Q: A phenylalanine is the only aromatic residue in this site on arsenate reductase from a Planctomycetota bacterium. What does an antibody Fv need to recognize the surface around it?

The target: MSAVKLYVKSGCATSKKAVAYLEKKQIEFEPVDIMSSPPAKKLLEKAVDATDPKGAFNKRSKGYKEQDIANAEFKTKKEVVDLLRANPDMIRRPLLARGEKAILGFDEADYATFLR

The starting Fv: VH: EVQLQESGPSLVKPSQTLSLTCSVTGDSVTNGSWSWIRKFPGNKLEYMGYIFVSGSIYYHPSLKSRISITRDTSKNQYYLQLNSVTTEDTATYYCASYTGEVWGAGTTVTVSS VL: DIVLTQSPATLSVTPGDSVSLSCRASQSIVDFLHWYQQKSHESPRLLIKYADERLSGIPSRFSGSGSGTDFTLSINSVETEDFGMYFCQQSFSLPRTFGGGTKLEIK

Predicted starting complex, target first:
Amino acid sequence: MSAVKLYVKSGCATSKKAVAYLEKKQIEFEPVDIMSSPPAKKLLEKAVDATDPKGAFNKRSKGYKEQDIANAEFKTKKEVVDLLRANPDMIRRPLLARGEKAILGFDEADYATFLR
Amino acid sequence: EVQLQESGPSLVKPSQTLSLTCSVTGDSVTNGSWSWIRKFPGNKLEYMGYIFVSGSIYYHPSLKSRISITRDTSKNQYYLQLNSVTTEDTATYYCASYTGEVWGAGTTVTVSS
Amino acid sequence: DIVLTQSPATLSVTPGDSVSLSCRASQSIVDFLHWYQQKSHESPRLLIKYADERLSGIPSRFSGSGSGTDFTLSINSVETEDFGMYFCQQSFSLPRTFGGGTKLEIK
Repeated sequence: MSAVKLYVKSGCATSKKAVAYLEKKQIEFEPVDIMSSPPAKKLLEKAVDATDPKGAFNKRSKGYKEQDIANAEFKTKKEVVDLLRANPDMIRRPLLARGEKAILGFDEADYATFLR
Repeated sequence: EVQLQESGPSLVKPSQTLSLTCSVTGDSVTNGSWSWIRKFPGNKLEYMGYIFVSGSIYYHPSLKSRISITRDTSKNQYYLQLNSVTTEDTATYYCASYTGEVWGAGTTVTVSS
Repeated sequence: DIVLTQSPATLSVTPGDSVSLSCRASQSIVDFLHWYQQKSHESPRLLIKYADERLSGIPSRFSGSGSGTDFTLSINSVETEDFGMYFCQQSFSLPRTFGGGTKLEIK
């Protein structure tokens, strides 16, 4: 059974909600510092939704504003993944991973389905 | 309200096996994840290992060759076995919830000939 | 193993003083840092979890801060019941580890 990993950042309210959920459900997980150990390229590719690739961005990050991501145009999922790997603070967090699967952000229903 | 209580010998001879019991009241032992922790003379605290809700077990690498943690649902207890003890195993032993929110009172074990 | 270094080893204070206890991690632990108090002849008592989340029943004079590698426990206006040992503990990586402790004692 593949270990559950949670990519988190300090001071992120959504990351804290995900941790609280996993603790309440008593689900064993490995926390990973997203800034020092960003998700691997292939893992991010699984997490990014090709129909809404901008949904993978942390809208509150400095890089999101400075690079005007709200108005940016991305032709491929690879462009988004490469940008996020170069700028981990722009990755929407937390990222929940198990094996080759991953989801971004925190939603209780999504977590329940993912961890089934 | 969950409560934990350690029981076992206070004196063990070198090379023997140290066996401790943690009795859980207020919830089922299978509804939580639990740890064994020890405090050495000089105030050094060490997690020895954990048994998770799933039944998975983690042992501290330095103890892996001689430690065993198990649980018994019918008695609502979990256990520590530490084989081949030496005087360096003299410590106060605690059972605690994995979150650290609930601790037993602790039991002092001296390893001496 | 992640090493937690607490400083100072001993703090001698008068009731009413405000103090800060330091915990430094050997690598980033994000905010997976917890603070315990242990008085003589008692079990450890969890005060703060996840760097800054005070547990129910813990006096408001206790607060925590920090992230990454540097963490602080602050006690505003120390009371006589606060004297004892303070340990930080990380839950970021197995095995979980404790710091060496800070003794808070009366001056």

A: Every structure and binding effect here is a computed prediction, not a measurement. H: and L: mark the binder's heavy and light chains, each numbered sequentially, and target residues have no prefix. Each trial mutates the baseline, the best design so far.

Q: Is L:F32I expected to keep, gain or lose binding?

A: It is likely to lose a great deal. In CDR-L1, L:F32 rests against a nonpolar patch of V8, F29 and P31. With isoleucine, the Fv has no reliable placement, perhaps because a shorter, branched chain cannot cover the patch as a flat ring does.

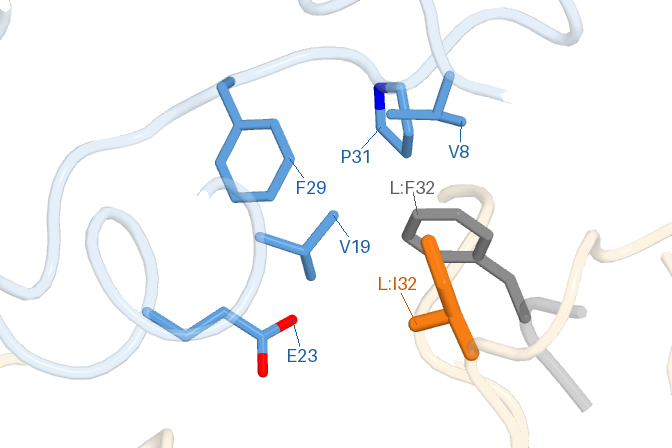
L:F32I near V8, F29 and P31, with the old side chain gray, the new one orange and target residues blue. In every panel, a dashed line is a polar contact in that particular model; the text follows the consensus of the predictions, so the two can differ.

Q: Does L:V30Y weaken or strengthen the grip?

A: It sharply weakens the predicted grip. L:V30, also in CDR-L1, nestles among V8, K9, S10 and D33. Tyrosine leaves the docking uncertain and is probably too bulky for that niche.

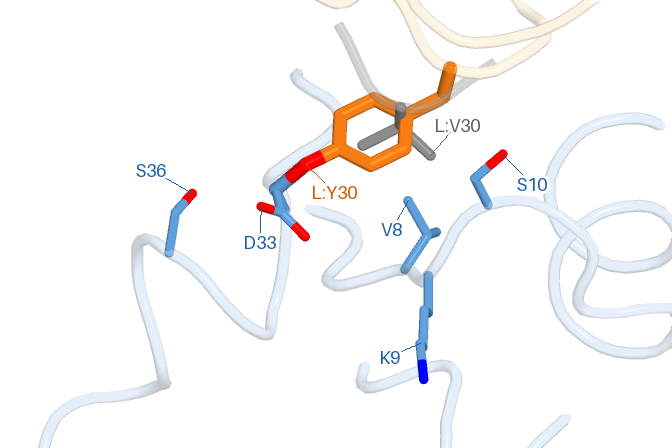
L:V30Y beside V8, K9, S10 and D33.

Q: Any binding benefit from H:S33I?

A: None, it is a major predicted liability. H:S33 in CDR-H1 makes a backbone hydrogen bond with Q26. Isoleucine yields no trustworthy complex, possibly because it crowds that close approach.

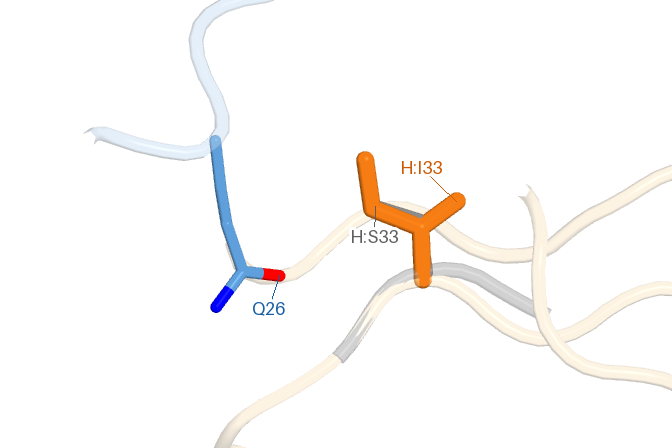
H:S33I beside Q26.

Q: What consequence does L:F32Y have?

A: Modelled binding becomes far weaker, with no settled orientation. The only addition is a hydroxyl, which may lack room or a polar partner where the ring meets V8, F29 and P31.

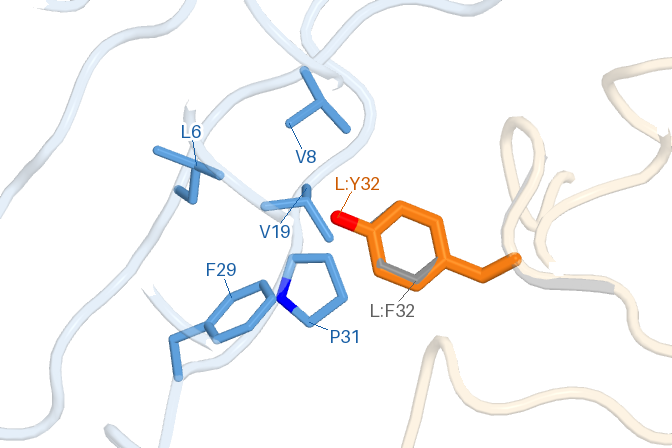
L:F32Y laid onto the earlier pose, near V8, F29 and P31.

Q: Should H:S54T keep, gain or lose binding?

A: It is likely to gain, and it joins the baseline. Neither serine nor threonine at this CDR-H2 position touches the target consistently. Nearby, however, H:Y50 gains packing and a hydrogen bond with E28, and H:F52 now meets Q26. The branched threonine may help indirectly by shaping the loop.

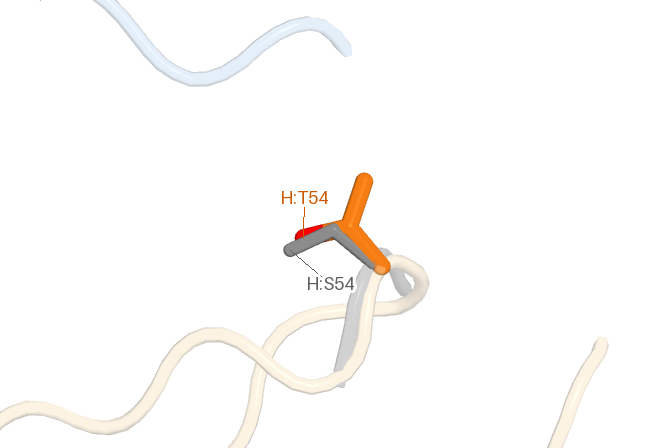
H:S54T, with no target residue close enough to draw.

Q: Does H:S33T loosen or tighten the hold?

A: It is predicted to loosen it greatly. In this baseline H:S33 only grazes Q26, yet threonine leaves the complex ill defined. So faint a contact does not explain the loss, though the extra methyl might disturb the loop.

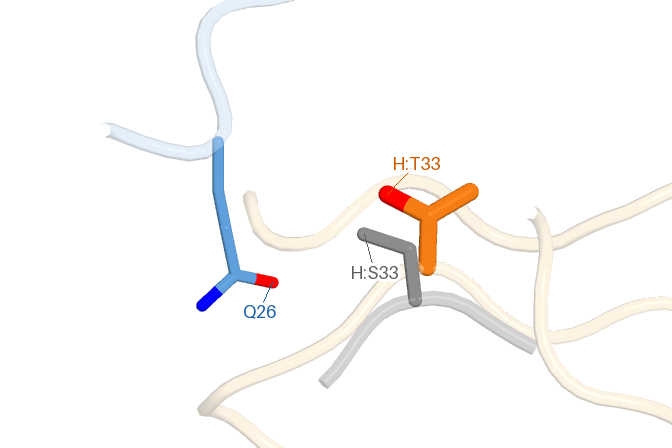
H:S33T laid onto the earlier pose, beside Q26.

Q: Any benefit from H:S33L?

A: None, expected binding falls steeply. Serine's light touch on Q26 gives way to uncertain docking. Leucine branches farther out than isoleucine or threonine, so their shared problem is plausibly size.

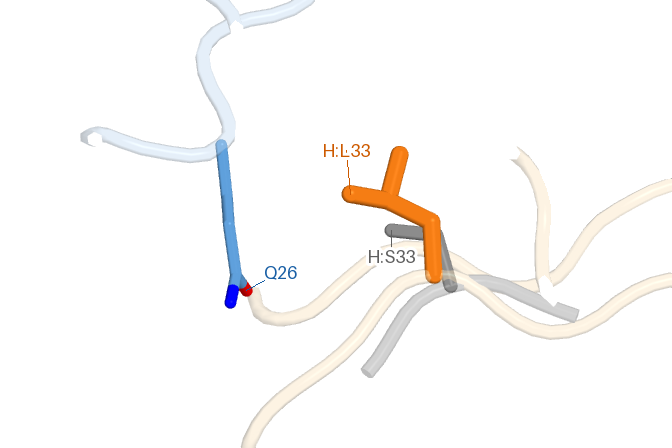
H:S33L beside Q26.

Q: What does H:Y50N do to binding?

A: Predicted binding becomes much weaker. H:Y50 in CDR-H2 lies against E28 and hydrogen bonds to it. Asparagine can also donate hydrogen bonds but probably lacks the reach and surface, and no convincing complex emerges.

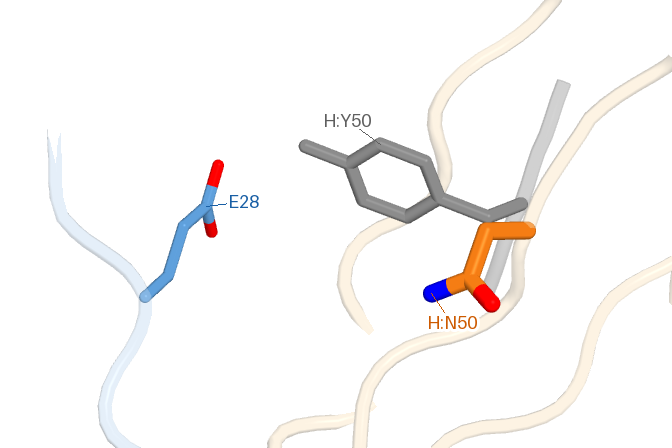
H:Y50N beside E28.

Q: Is H:G32D expected to keep, gain or lose binding?

A: It is likely to lose heavily. H:G32 in CDR-H1 just brushes Q26, while the aspartate variant cannot be placed reliably. The loop may need glycine's backbone freedom or small size.

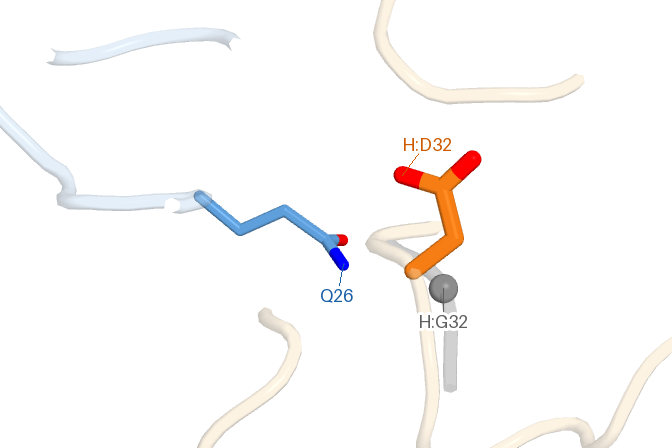
H:G32D laid onto the earlier pose, beside Q26.

Q: Does H:V53G weaken or strengthen the grip?

A: It greatly weakens the computed grip. H:V53 in CDR-H2 leans on Q26, which glycine hardly reaches. The light chain also loses a salt bridge from L:D31 to K16 and the contact of L:F92 with D33, suggesting that this valine helps seat the whole Fv.

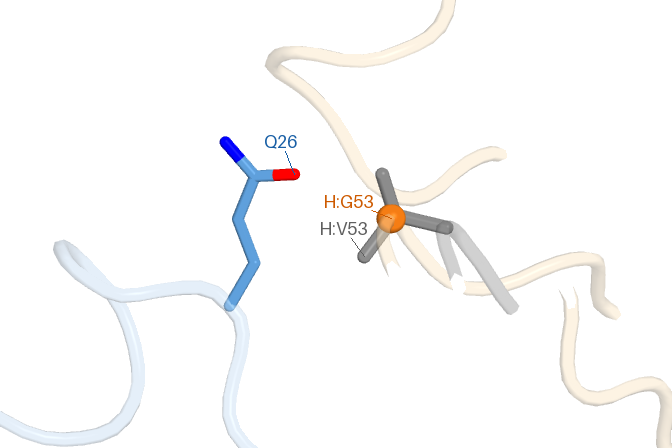
H:V53G beside Q26.

Q: Any binding benefit from H:V53L?

A: None, it is a severe predicted liability. The contact with Q26 gives way to an unresolved binding mode. Taken with glycine, this suggests a space fitted to valine.

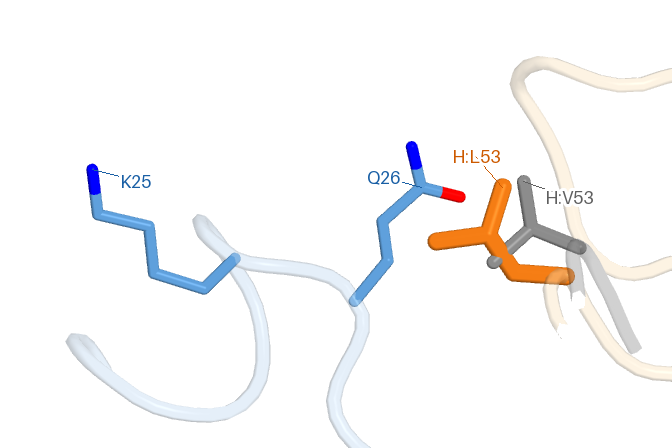
H:V53L laid onto the earlier pose, near K25 and Q26.

Q: What follows from L:V30F?

A: Modelled binding becomes far weaker. Here valine contacts V8, K9, S10 and D33 and makes a backbone hydrogen bond with S10. Phenylalanine, like tyrosine, finds no dependable fit, which points to ring bulk as the trouble.

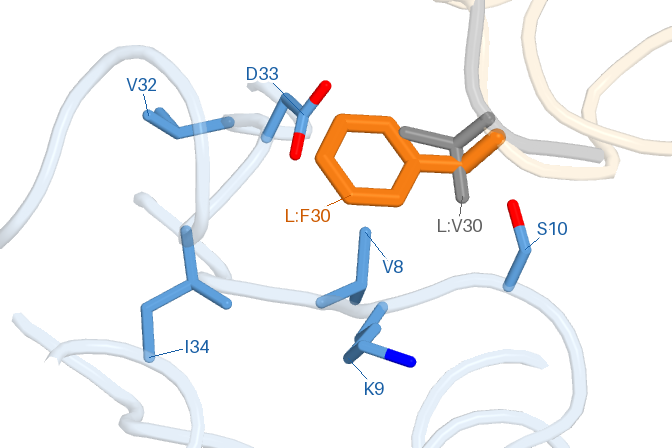
L:V30F laid onto the earlier pose, near V8, K9, S10 and D33.

Q: Should L:K49Y keep, gain or lose binding?

A: It is likely to gain, so the baseline becomes H:S54T/L:K49Y. This framework lysine skims E23, whereas tyrosine has no persistent target contact, and the salt bridge from L:D31 to K16 disappears. The contacts do not explain the improvement.

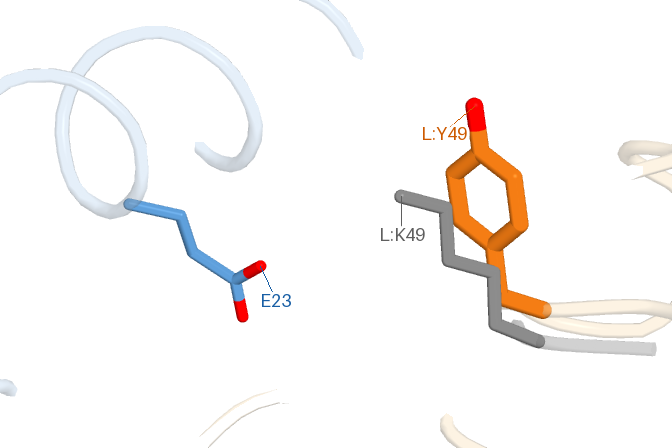
L:K49Y near E23.

Q: Does L:F32R loosen or tighten the hold?

A: It is expected to loosen it drastically, leaving no clear bound arrangement. A flexible, charged arginine seems a poor substitute for a phenyl ring against nonpolar V8, F29 and P31.

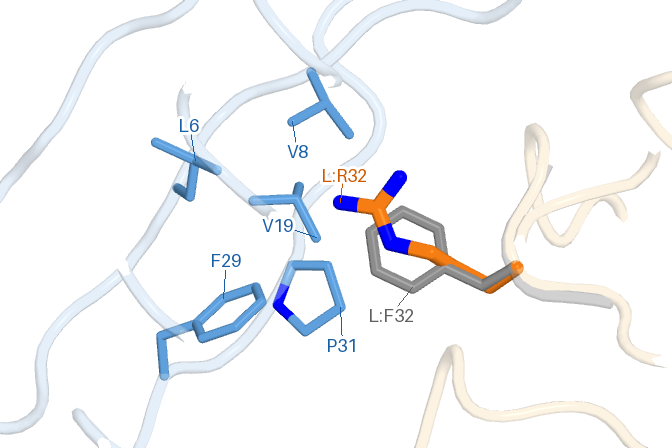
L:F32R laid onto the earlier pose, near V8, F29 and P31.

Q: Any benefit from L:D31Y?

A: Yes, a predicted benefit, and the mutation is carried forward. In this baseline the CDR-L1 aspartate merely rests against K16. Tyrosine lies along K16 and V19, hydrogen bonding to S15 and to the backbone of S15 and K16, while L:F32 gains contact with V19. Its ring and hydroxyl appear to suit this helix's mix of nonpolar surface and polar groups.

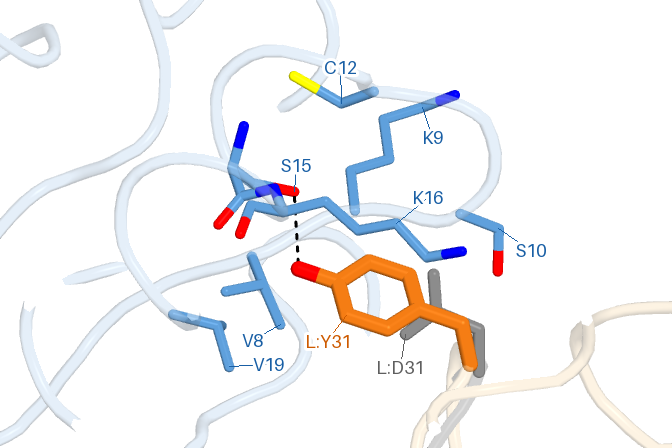
L:D31Y near S15, K16 and V19.

Q: What consequence does L:D52N have?

A: Predicted binding is essentially unchanged, so the baseline keeps aspartate. The salt bridge from this CDR-L2 position to K16 becomes a hydrogen bond, suggesting that a neutral polar partner serves about as well.

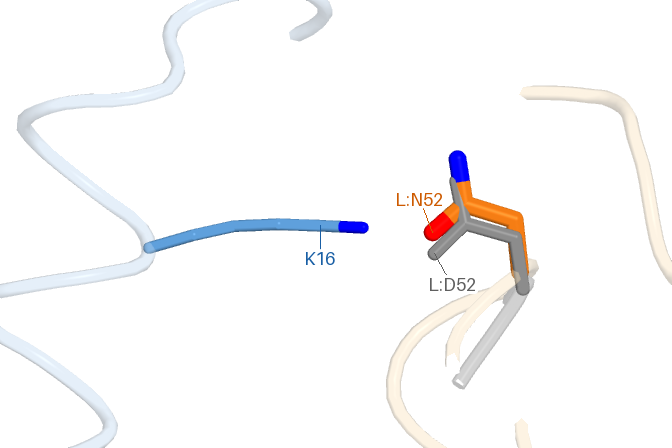
L:D52N beside K16.

Q: Is the reversion L:Y49K expected to keep, gain or lose binding?

A: It is likely to gain, and it is kept. Lysine regains the faint contact with E23 that tyrosine lacks, while L:Y31 loses its hydrogen bond to the K16 backbone. These contacts offer no clear reason. Since the opposite swap helps before L:D31Y is present, the preference may depend on context.

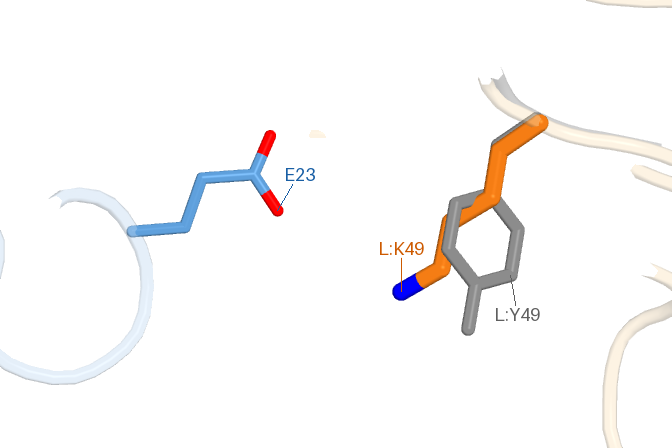
L:Y49K near E23.

Q: Which design is best overall?

A: H:S54T/L:D31Y, which is predicted to bind far better than the start and has a confidently modelled interface.

Its sequence: VH: EVQLQESGPSLVKPSQTLSLTCSVTGDSVTNGSWSWIRKFPGNKLEYMGYIFVTGSIYYHPSLKSRISITRDTSKNQYYLQLNSVTTEDTATYYCASYTGEVWGAGTTVTVSS VL: DIVLTQSPATLSVTPGDSVSLSCRASQSIVYFLHWYQQKSHESPRLLIKYADERLSGIPSRFSGSGSGTDFTLSINSVETEDFGMYFCQQSFSLPRTFGGGTKLEIK

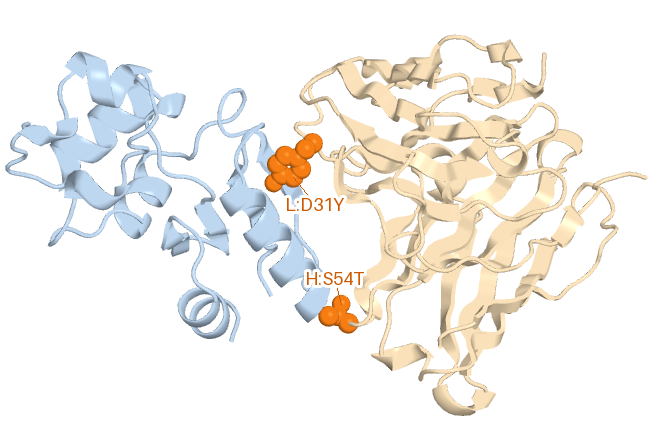
The final complex, with the target pale blue, the binder pale orange and the H:S54T/L:D31Y side chains as orange spheres.

Q: What does this target want from a binder?

A: The predictions favor a closely fitted CDR-L1: compact L:V30 between V8, K9, S10 and D33, aromatic and hydrogen-bonding L:Y31 along S15, K16 and V19, and the plain phenyl ring of L:F32 over V8, V19, F29 and P31. K16 accepts either an acid or an amide at L:52. L:Y50 meets V19 and E23, and L:F92 covers P31 through D33, though no trial tests either.

On the heavy chain, they favor the long reach of H:Y50 to E28 and the modest bulk of H:V53 at Q26, with H:F52 spanning those target residues and H:T54 apparently helping indirectly. They argue against rings at L:30, isoleucine or added polarity at L:32, enlarging H:G32 or H:S33, shortening H:Y50, and resizing H:V53 in either direction.